The target is methylmalonyl-CoA epimerase, an enzyme that interconverts the two epimers of methylmalonyl-CoA. The site considered here spans strands, loops and parts of helices, and mixes nonpolar side chains with charged ones.

Target sequence: MIGKLNHVGVATPSIDEAVKLYRDVLGATVIGDKFPLEAQGVWVCFVDLPNSQIELIEPLGEASPLKGFLEKNPKGGQHHVCFEVEDILAAREELRAKGATILGTGEPRIGAHGVPVIFVHPKDMGGVLIELMQTPKEGHG

Starting design, an 81-residue minibinder: GSSMKIKAFRSSDYPYALVEEEGRVYAALLDSPDSNELIFDELKGEALANFRRDAALGDPVSEEEYEKVKRLAEEYFRRRR

This is the structural model for those sequences.
């Protein structure tokens, strides 16, 4: 089912401050611009790596679901792991057949990479929030 | 209204819908051939750029699928003005 590890999501109270840490402490050199993903209630910034990305996320709006995470983790932290799949709808049905819970309505929504995504409830993945995303056409869109 | 542009593409086995209206861009997924409702999300910045790149490489939809997407999009935006 799963292909590449696309990214690790890292929640932060401030993307601007988190970018400084990745750039100045860890030496990251390819960092994108911050942009909104209003449907998920977050601002997003990618830190590009040779084999994957860090997805920095910051709350956008009062109803952001990320606020609950940051109340429990005021400095931020690792939030989710995202894998690519060839067919997001087939993956959803396979997960449901295995008894996994798909978060929200269960319907895929368009994510930060411009492709459909779903989230698997952490109770079904050993406490880890798993995102699945449709593999972009040409693999690196 | 009259400035609305609707496109549909297939990525893998399901159609996307893209609507441009009044300088804003919205995307939806038709996740079942029997679905009677689409939910459109506005895309901005890098998310929009990524969506357009993936959609540009998408496959054509059937005329029937396009007309369905068009009808559902027109209903969605008409209800919201």
């Amino acid at each position: 089912m799963i292909g590449k590890l696309n990214h690790v999501g890292v929640a932060t109270p401030s993307i601007d401050e988190a970018v400084k840490l990745y750039r100045d402490v860890l030496g990251a050199t390819v960092i994108g611009d911050k942009f909104p993903l209003e449907a998920q209630g977050v601002w997003v910034c990618f830190v590009d790596l040779p084999n994957s990305q860090i997805e920095l996320i910051e709350p956008l709006g009062e109803a952001s679901p990320l606020k609950g995470f940051l109340e429990k983790n005021p400095k931020g932290g690792q939030h989710h792991v995202c894998f690519e799949v060839e067919d997001i709808l087939a993956a959803r049905e396979e997960l449901r057949a295995k008894g996994a819970t798909i978060l929200g309505t269960g319907e895929p929504r368009i994510g930060a990479h411009g492709v459909p995504v779903i989230f698997v409830h952490p109770k079904d993945m050993g406490g880890v929030l798993i995102e699945l995303m449709q593999t972009p056409k040409e693999g690196h869109g | 209204g009259s400035s609305m542009k609707i496109k549909a593409f297939r990525s893998s086995d399901y159609p996307y819908a893209l609507v441009e209206e009044e300088g804003r861009v919205y995307a939806a997924l038709l996740d079942s051939p029997d679905s009677n409702e689409l939910i459109f999300d506005e895309l901005k910045g890098e998310a929009l750029a990524n969506f357009r790149r993936d959609a540009a490489l998408g496959d054509p939809v059937s005329e029937e699928e396009y007309e369905k997407v068009k009808r559902l999009a027109e209903e969605y935006f008409r209800r919201r003005r």

Each round makes substitutions in the binder and compares the variant with the running best, initially the starting design. All structures and binding outcomes here are computed predictions, not measurements.

## Round 1: L29V/G45Y

Binder Leu29, on strand 3, rests against target Pro108 and Pro116, while the binder's loop residue Gly45 grazes target Phe35. What happens when they become valine and tyrosine?

Result: The variant is less likely to bind, by the model, and is set aside. No reliable pose emerges, and neither substitution can be blamed alone.

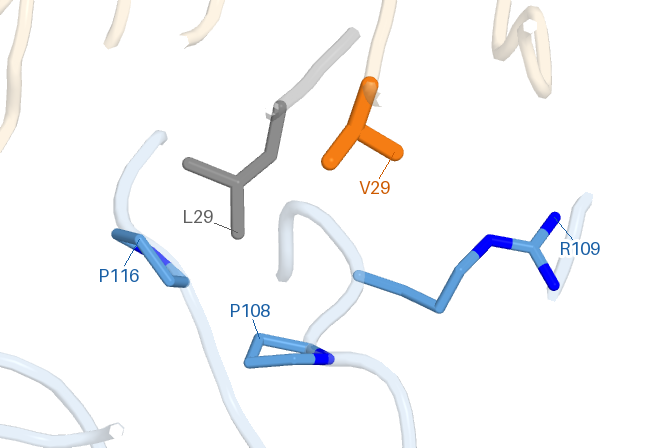
L29V near target Pro108, Arg109 and Pro116, with the old side chain gray, the new one orange and target residues blue. Each close-up shows one of several predicted models, with close polar atoms joined by dashes; the text follows the consensus of the predictions, so the two can differ.

## Round 2: A47T

On the binder's helix 1, Ala47 sits against target Phe35 and Ala112. How does threonine fare here?

Result: By the model, binding is less likely, so alanine stays. The binder cannot be placed with confidence; perhaps a branched, polar side chain suits this nonpolar spot poorly.

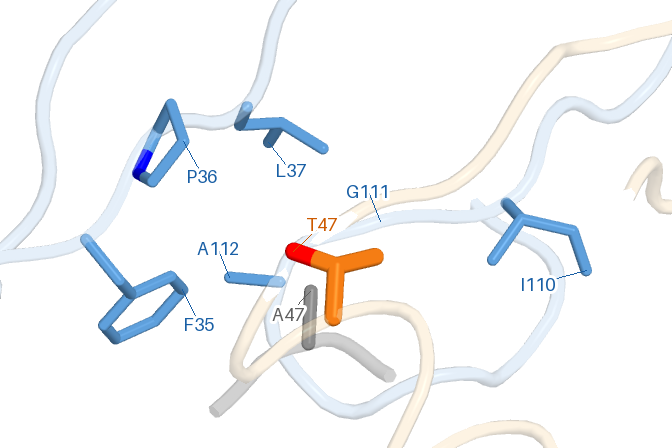
A47T among target Phe35, Leu37 and Ala112.

## Round 3: A47L

What if binder Ala47, touching target Phe35 and Ala112, becomes the larger, nonpolar leucine?

Result: This variant is also less likely to bind in the model, has no dependable pose and is dropped. Since polar and nonpolar replacements both lose, limited room is the likelier explanation.

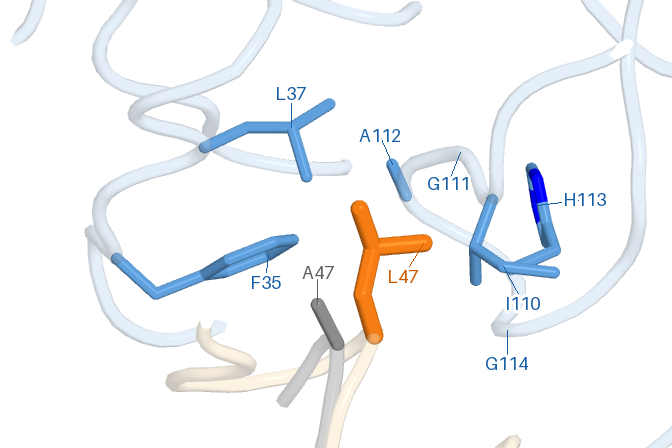
A47L laid onto the earlier design's pose, near target Phe35, Ile110 and Ala112.

## Round 4: D59E

Asp59, in a binder loop, makes no consistent contact with the target. Does lengthening it to glutamate matter?

Result: The model rates binding less likely, and aspartate remains. The pose is uncertain, and the contacts offer no explanation.

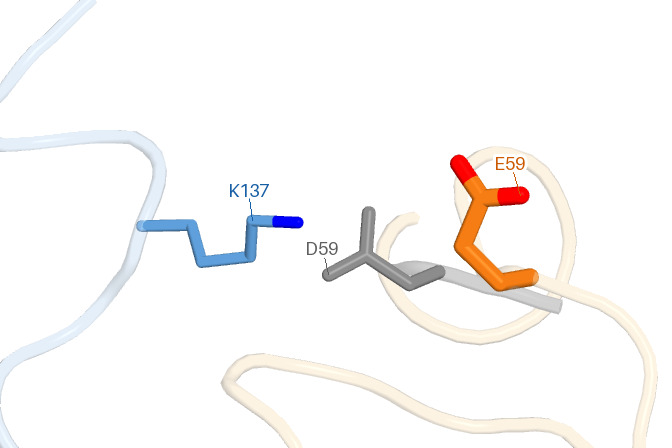
D59E shown with target Lys137.

## Round 5: D13K/D31E

In the binder's loops, Asp13 lies near the similarly charged target Asp87. Binder Asp31 touches target Leu89 and forms a salt bridge with Arg92, but is also near the acidic Glu107. What do lysine and glutamate do in their places?

Result: The pair makes binding more likely, by the model, and gives a new running best. Lys13 brushes target Asp87 and Leu89, while Glu31 lies against target Glu107. Binder Leu29 trades its proline contacts for target Arg109. Relief of repulsion at position 13 may help, but neither substitution is tested alone.

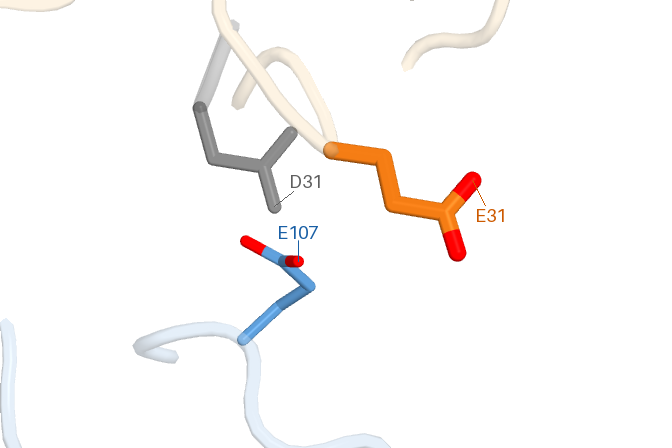
D31E beside target Glu107, with the old binder laid onto the new pose.

## Round 6: D54Q

In the running best, Asp54 on helix 1 contacts target Val115. How does the longer, neutral glutamine compare?

Result: The design is far more likely to bind, by the model, and Q54's version becomes the running best. Gln54 keeps the contact with target Val115, adds Pro136 and hydrogen-bonds to the backbone of Lys137. Its extra reach and its amide, which can both donate and accept hydrogen bonds, probably suit this loop.

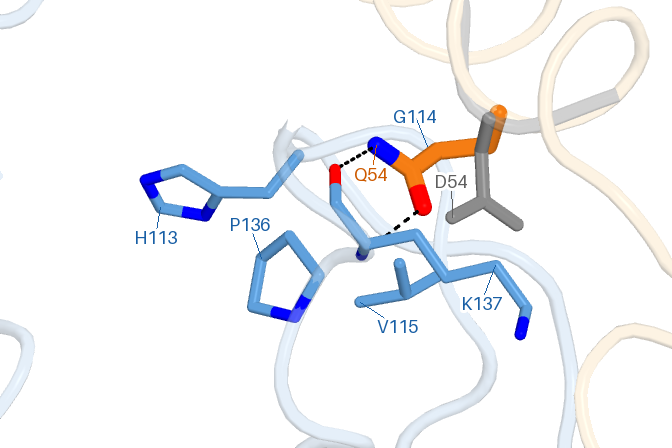
D54Q with target Val115, Pro136 and Lys137.

## Round 7: Y14T

Binder Tyr14, on strand 2, leans on target Leu89 and hydrogen-bonds to Glu107. What follows from shrinking it to threonine?

Result: The modelled likelihood of binding is about the same, so tyrosine stays. Thr14 still touches target Leu89 but loses the bond to Glu107. New hydrogen bonds from binder Ser12 and Tyr16 may compensate.

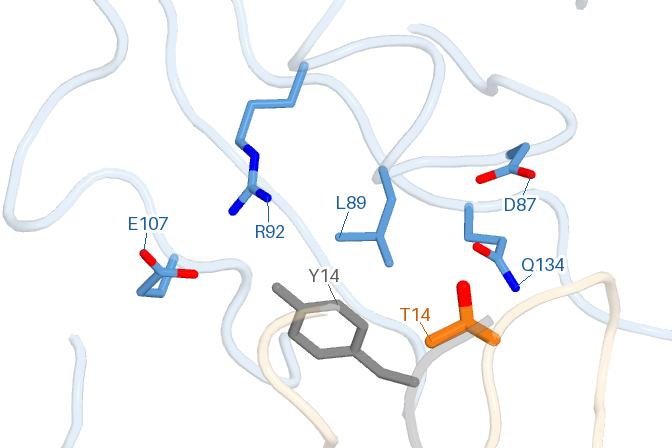
Y14T near target Leu89, Arg92 and Glu107.

## Round 8: D41T/E46K

Binder Asp41, on strand 4, touches target Ala39 and forms a salt bridge with Arg109. Binder Glu46, on helix 1, lies against target Phe35 and Phe46. What is the effect of replacing these acids with threonine and lysine?

Result: Binding becomes less likely in the model, and neither substitution is kept. Lys46 retains both phenylalanine contacts, whereas Thr41 only skims the target. The lost salt bridge is a plausible cause, though the two effects cannot be separated.

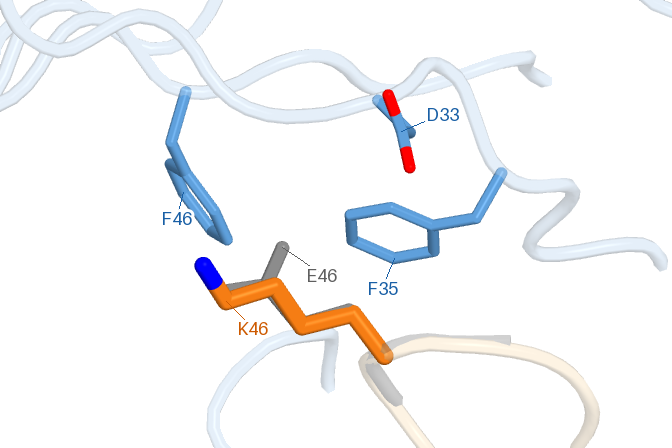
E46K with target Asp33, Phe35 and Phe46.

## Round 9: I39V

Ile39, on the binder's strand 4, rests on target Arg109. Does trimming it to valine make a difference?

Result: The model finds the variant about as likely to bind, leaving the running best unchanged. Val39 makes the same contact, suggesting that the extra carbon contributes little.

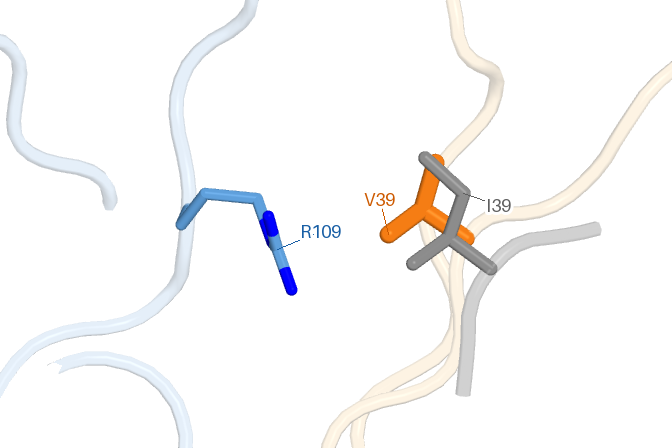
I39V beside target Arg109.

## Round 10: F51W

Binder Phe51, on helix 1, meets target Ile110 and Gly114. How does tryptophan's larger ring system fare?

Result: This design is far less likely to bind, by the model, so phenylalanine is retained. Trp51 touches the same two residues, so the contacts do not explain the drop. The bulkier ring may fit awkwardly against the target's backbone.

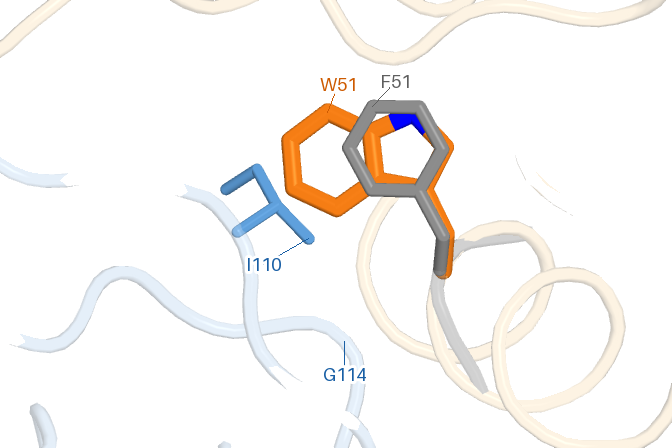
F51W against target Ile110 and Gly114.

## Round 11: D59L

In the current running best, Asp59 forms a salt bridge with target Lys137. What does leucine do here?

Result: Leucine leaves the design less likely to bind, by the model, and is discarded. It has no lasting target contact. Losing the charge pair may matter, but glutamate keeps the charge and also loses in round 4, so the binder loop itself may prefer aspartate.

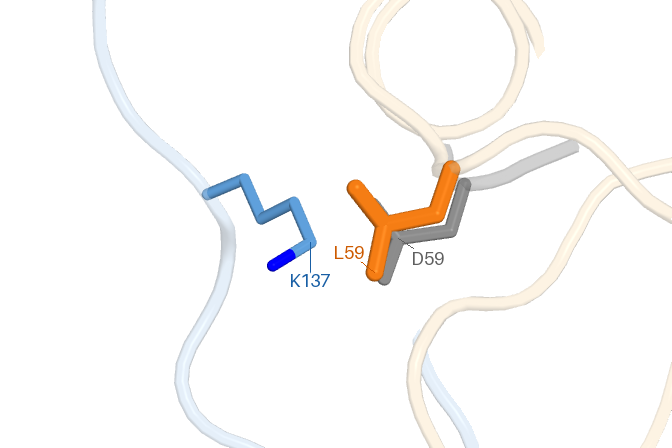
D59L shown with target Lys137.

## Round 12: E46W

Binder Glu46 lies against target Phe35 and Phe46. What happens with tryptophan beside these rings?

Result: The model judges binding less likely, and glutamate stays. The pose shifts: Trp46 keeps target Phe35, leaves Phe46 and hydrogen-bonds to the backbone of Ala112. Binder Asp41 and Lys44 lose their contacts with target Ala39 and Pro36. Accommodating the ring seems to cost more than it gains.

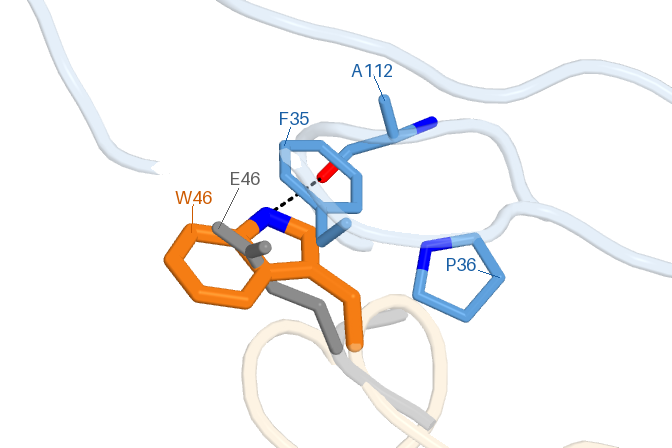
E46W near target Phe35, Pro36 and Ala112, with the old binder laid onto the new pose.

## Round 13: L29Q

Binder Leu29 now makes only glancing contact with target Pro108 and Arg109. How does polar glutamine compare?

Result: With glutamine the design is more likely to bind, by the model, and becomes the running best. Gln29 hydrogen-bonds to the backbone of target Pro108, and binder Ser12 gains a hydrogen bond to target Asp87. A directed bond probably offers more here than loose nonpolar contact.

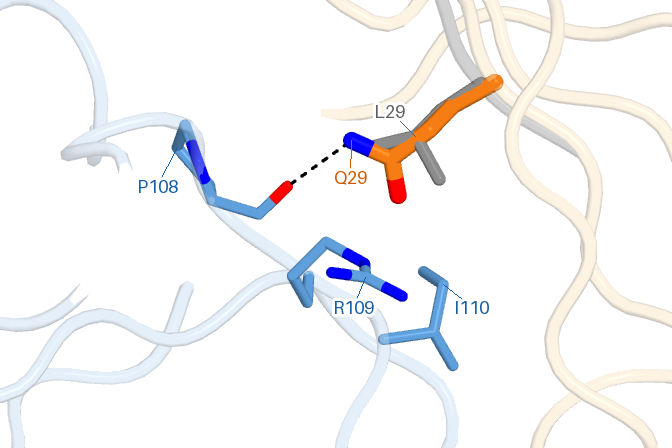
L29Q with target Pro108, Arg109 and Ile110.

## Round 14: Y14R

Binder Tyr14 still leans on target Leu89. What changes when it becomes the positively charged arginine?

Result: Binding is predicted to be more likely, and the substitution is carried forward. Arg14 keeps target Leu89 and forms a salt bridge with Glu107, while binder Lys13 pairs with target Asp87. These attractions appear to outweigh the nearby positive charge of target Arg92. As threonine also suggests, the aromatic ring seems dispensable.

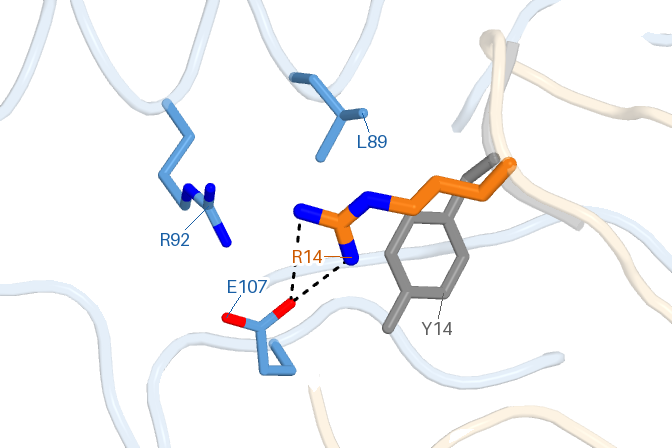
Y14R among target Leu89, Arg92 and Glu107.

## Round 15: A27Y

Ala27, on the binder's strand 3, touches target Ile110. What does the much larger tyrosine do?

Result: By the model, binding is far less likely, so alanine remains. Tyr27 reaches target Ile110 and Pro116, but the binder shifts and its Lys13 loses the salt bridge to target Asp87. The ring probably needs more room than the interface allows.

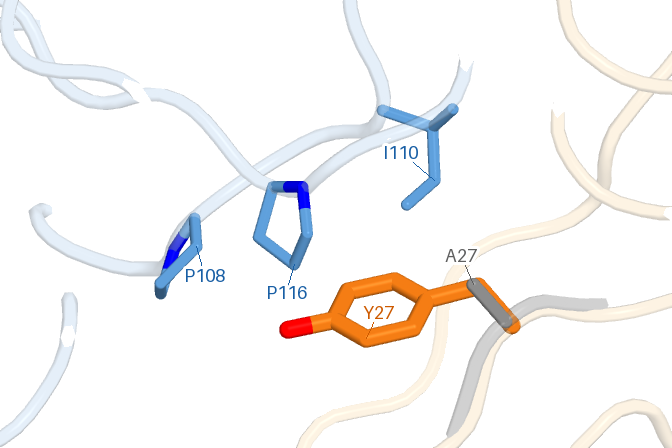
A27Y near target Pro108, Ile110 and Pro116, with the old binder laid onto the new pose.

## Round 16: Y16K

Binder Tyr16, on strand 2, lies across target Ile110 and Pro116. How does lysine fare in its place?

Result: The variant is far less likely to bind in the model and is set aside. Lys16 keeps only target Pro116, and binder Arg14 loses its salt bridge to target Glu107. A flexible, charged chain is probably a poor replacement for a ring on this nonpolar patch.

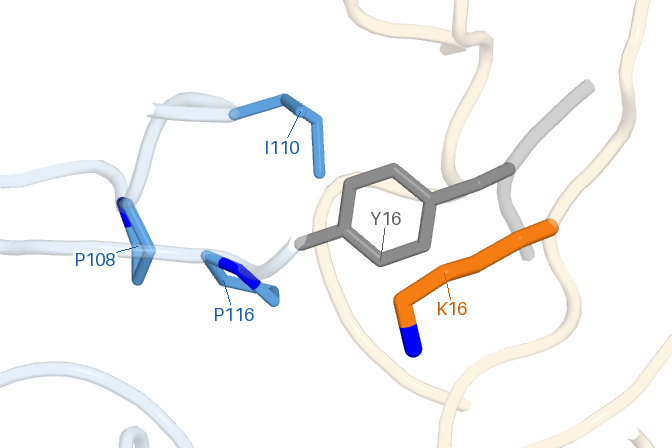
Y16K with target Pro108, Ile110 and Pro116.

## What the target wants

The best design overall is that of round 14, carrying D13K/Y14R/L29Q/D31E/D54Q. By the model, it is far more likely to bind than the start, and its interface is predicted with confidence.

Final sequence: GSSMKIKAFRSSKRPYALVEEEGRVYAAQLESPDSNELIFDELKGEALANFRRQAALGDPVSEEEYEKVKRLAEEYFRRRR

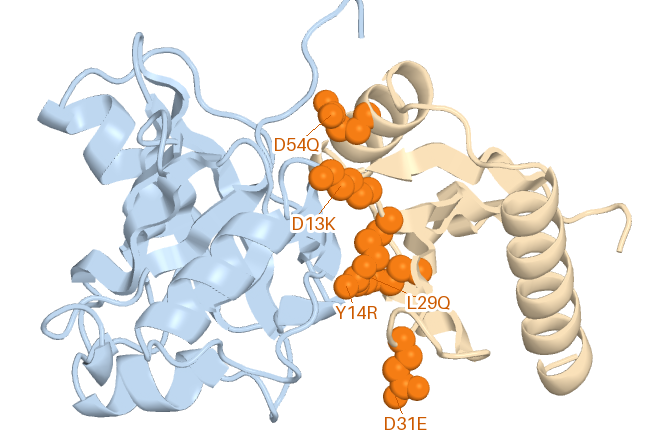
The whole final complex, with the target pale blue, the binder pale orange and side chains that differ from the start as orange spheres.

The predictions favor a closely fitted nonpolar center. Binder Tyr16, Ala27 and Phe51 cover the patch formed by target Ile110, Gly114 and Pro116, while binder Ala47 sits against target Phe35 and Ala112.

Around this center, they favor glutamines at binder positions 54 and 29, which hydrogen-bond to the target backbone at Lys137 and Pro108. They also favor complementary charges: binder Arg14 with target Glu107 and, less certainly because they are changed only in paired substitutions, binder Lys13 and Asp41 with target Asp87 and Arg109. Binder position 39 accepts either isoleucine or valine.

The predictions argue against extra bulk at binder positions 27, 47 and 51, lysine in place of Tyr16, tryptophan at 46, and glutamate or leucine in place of Asp59.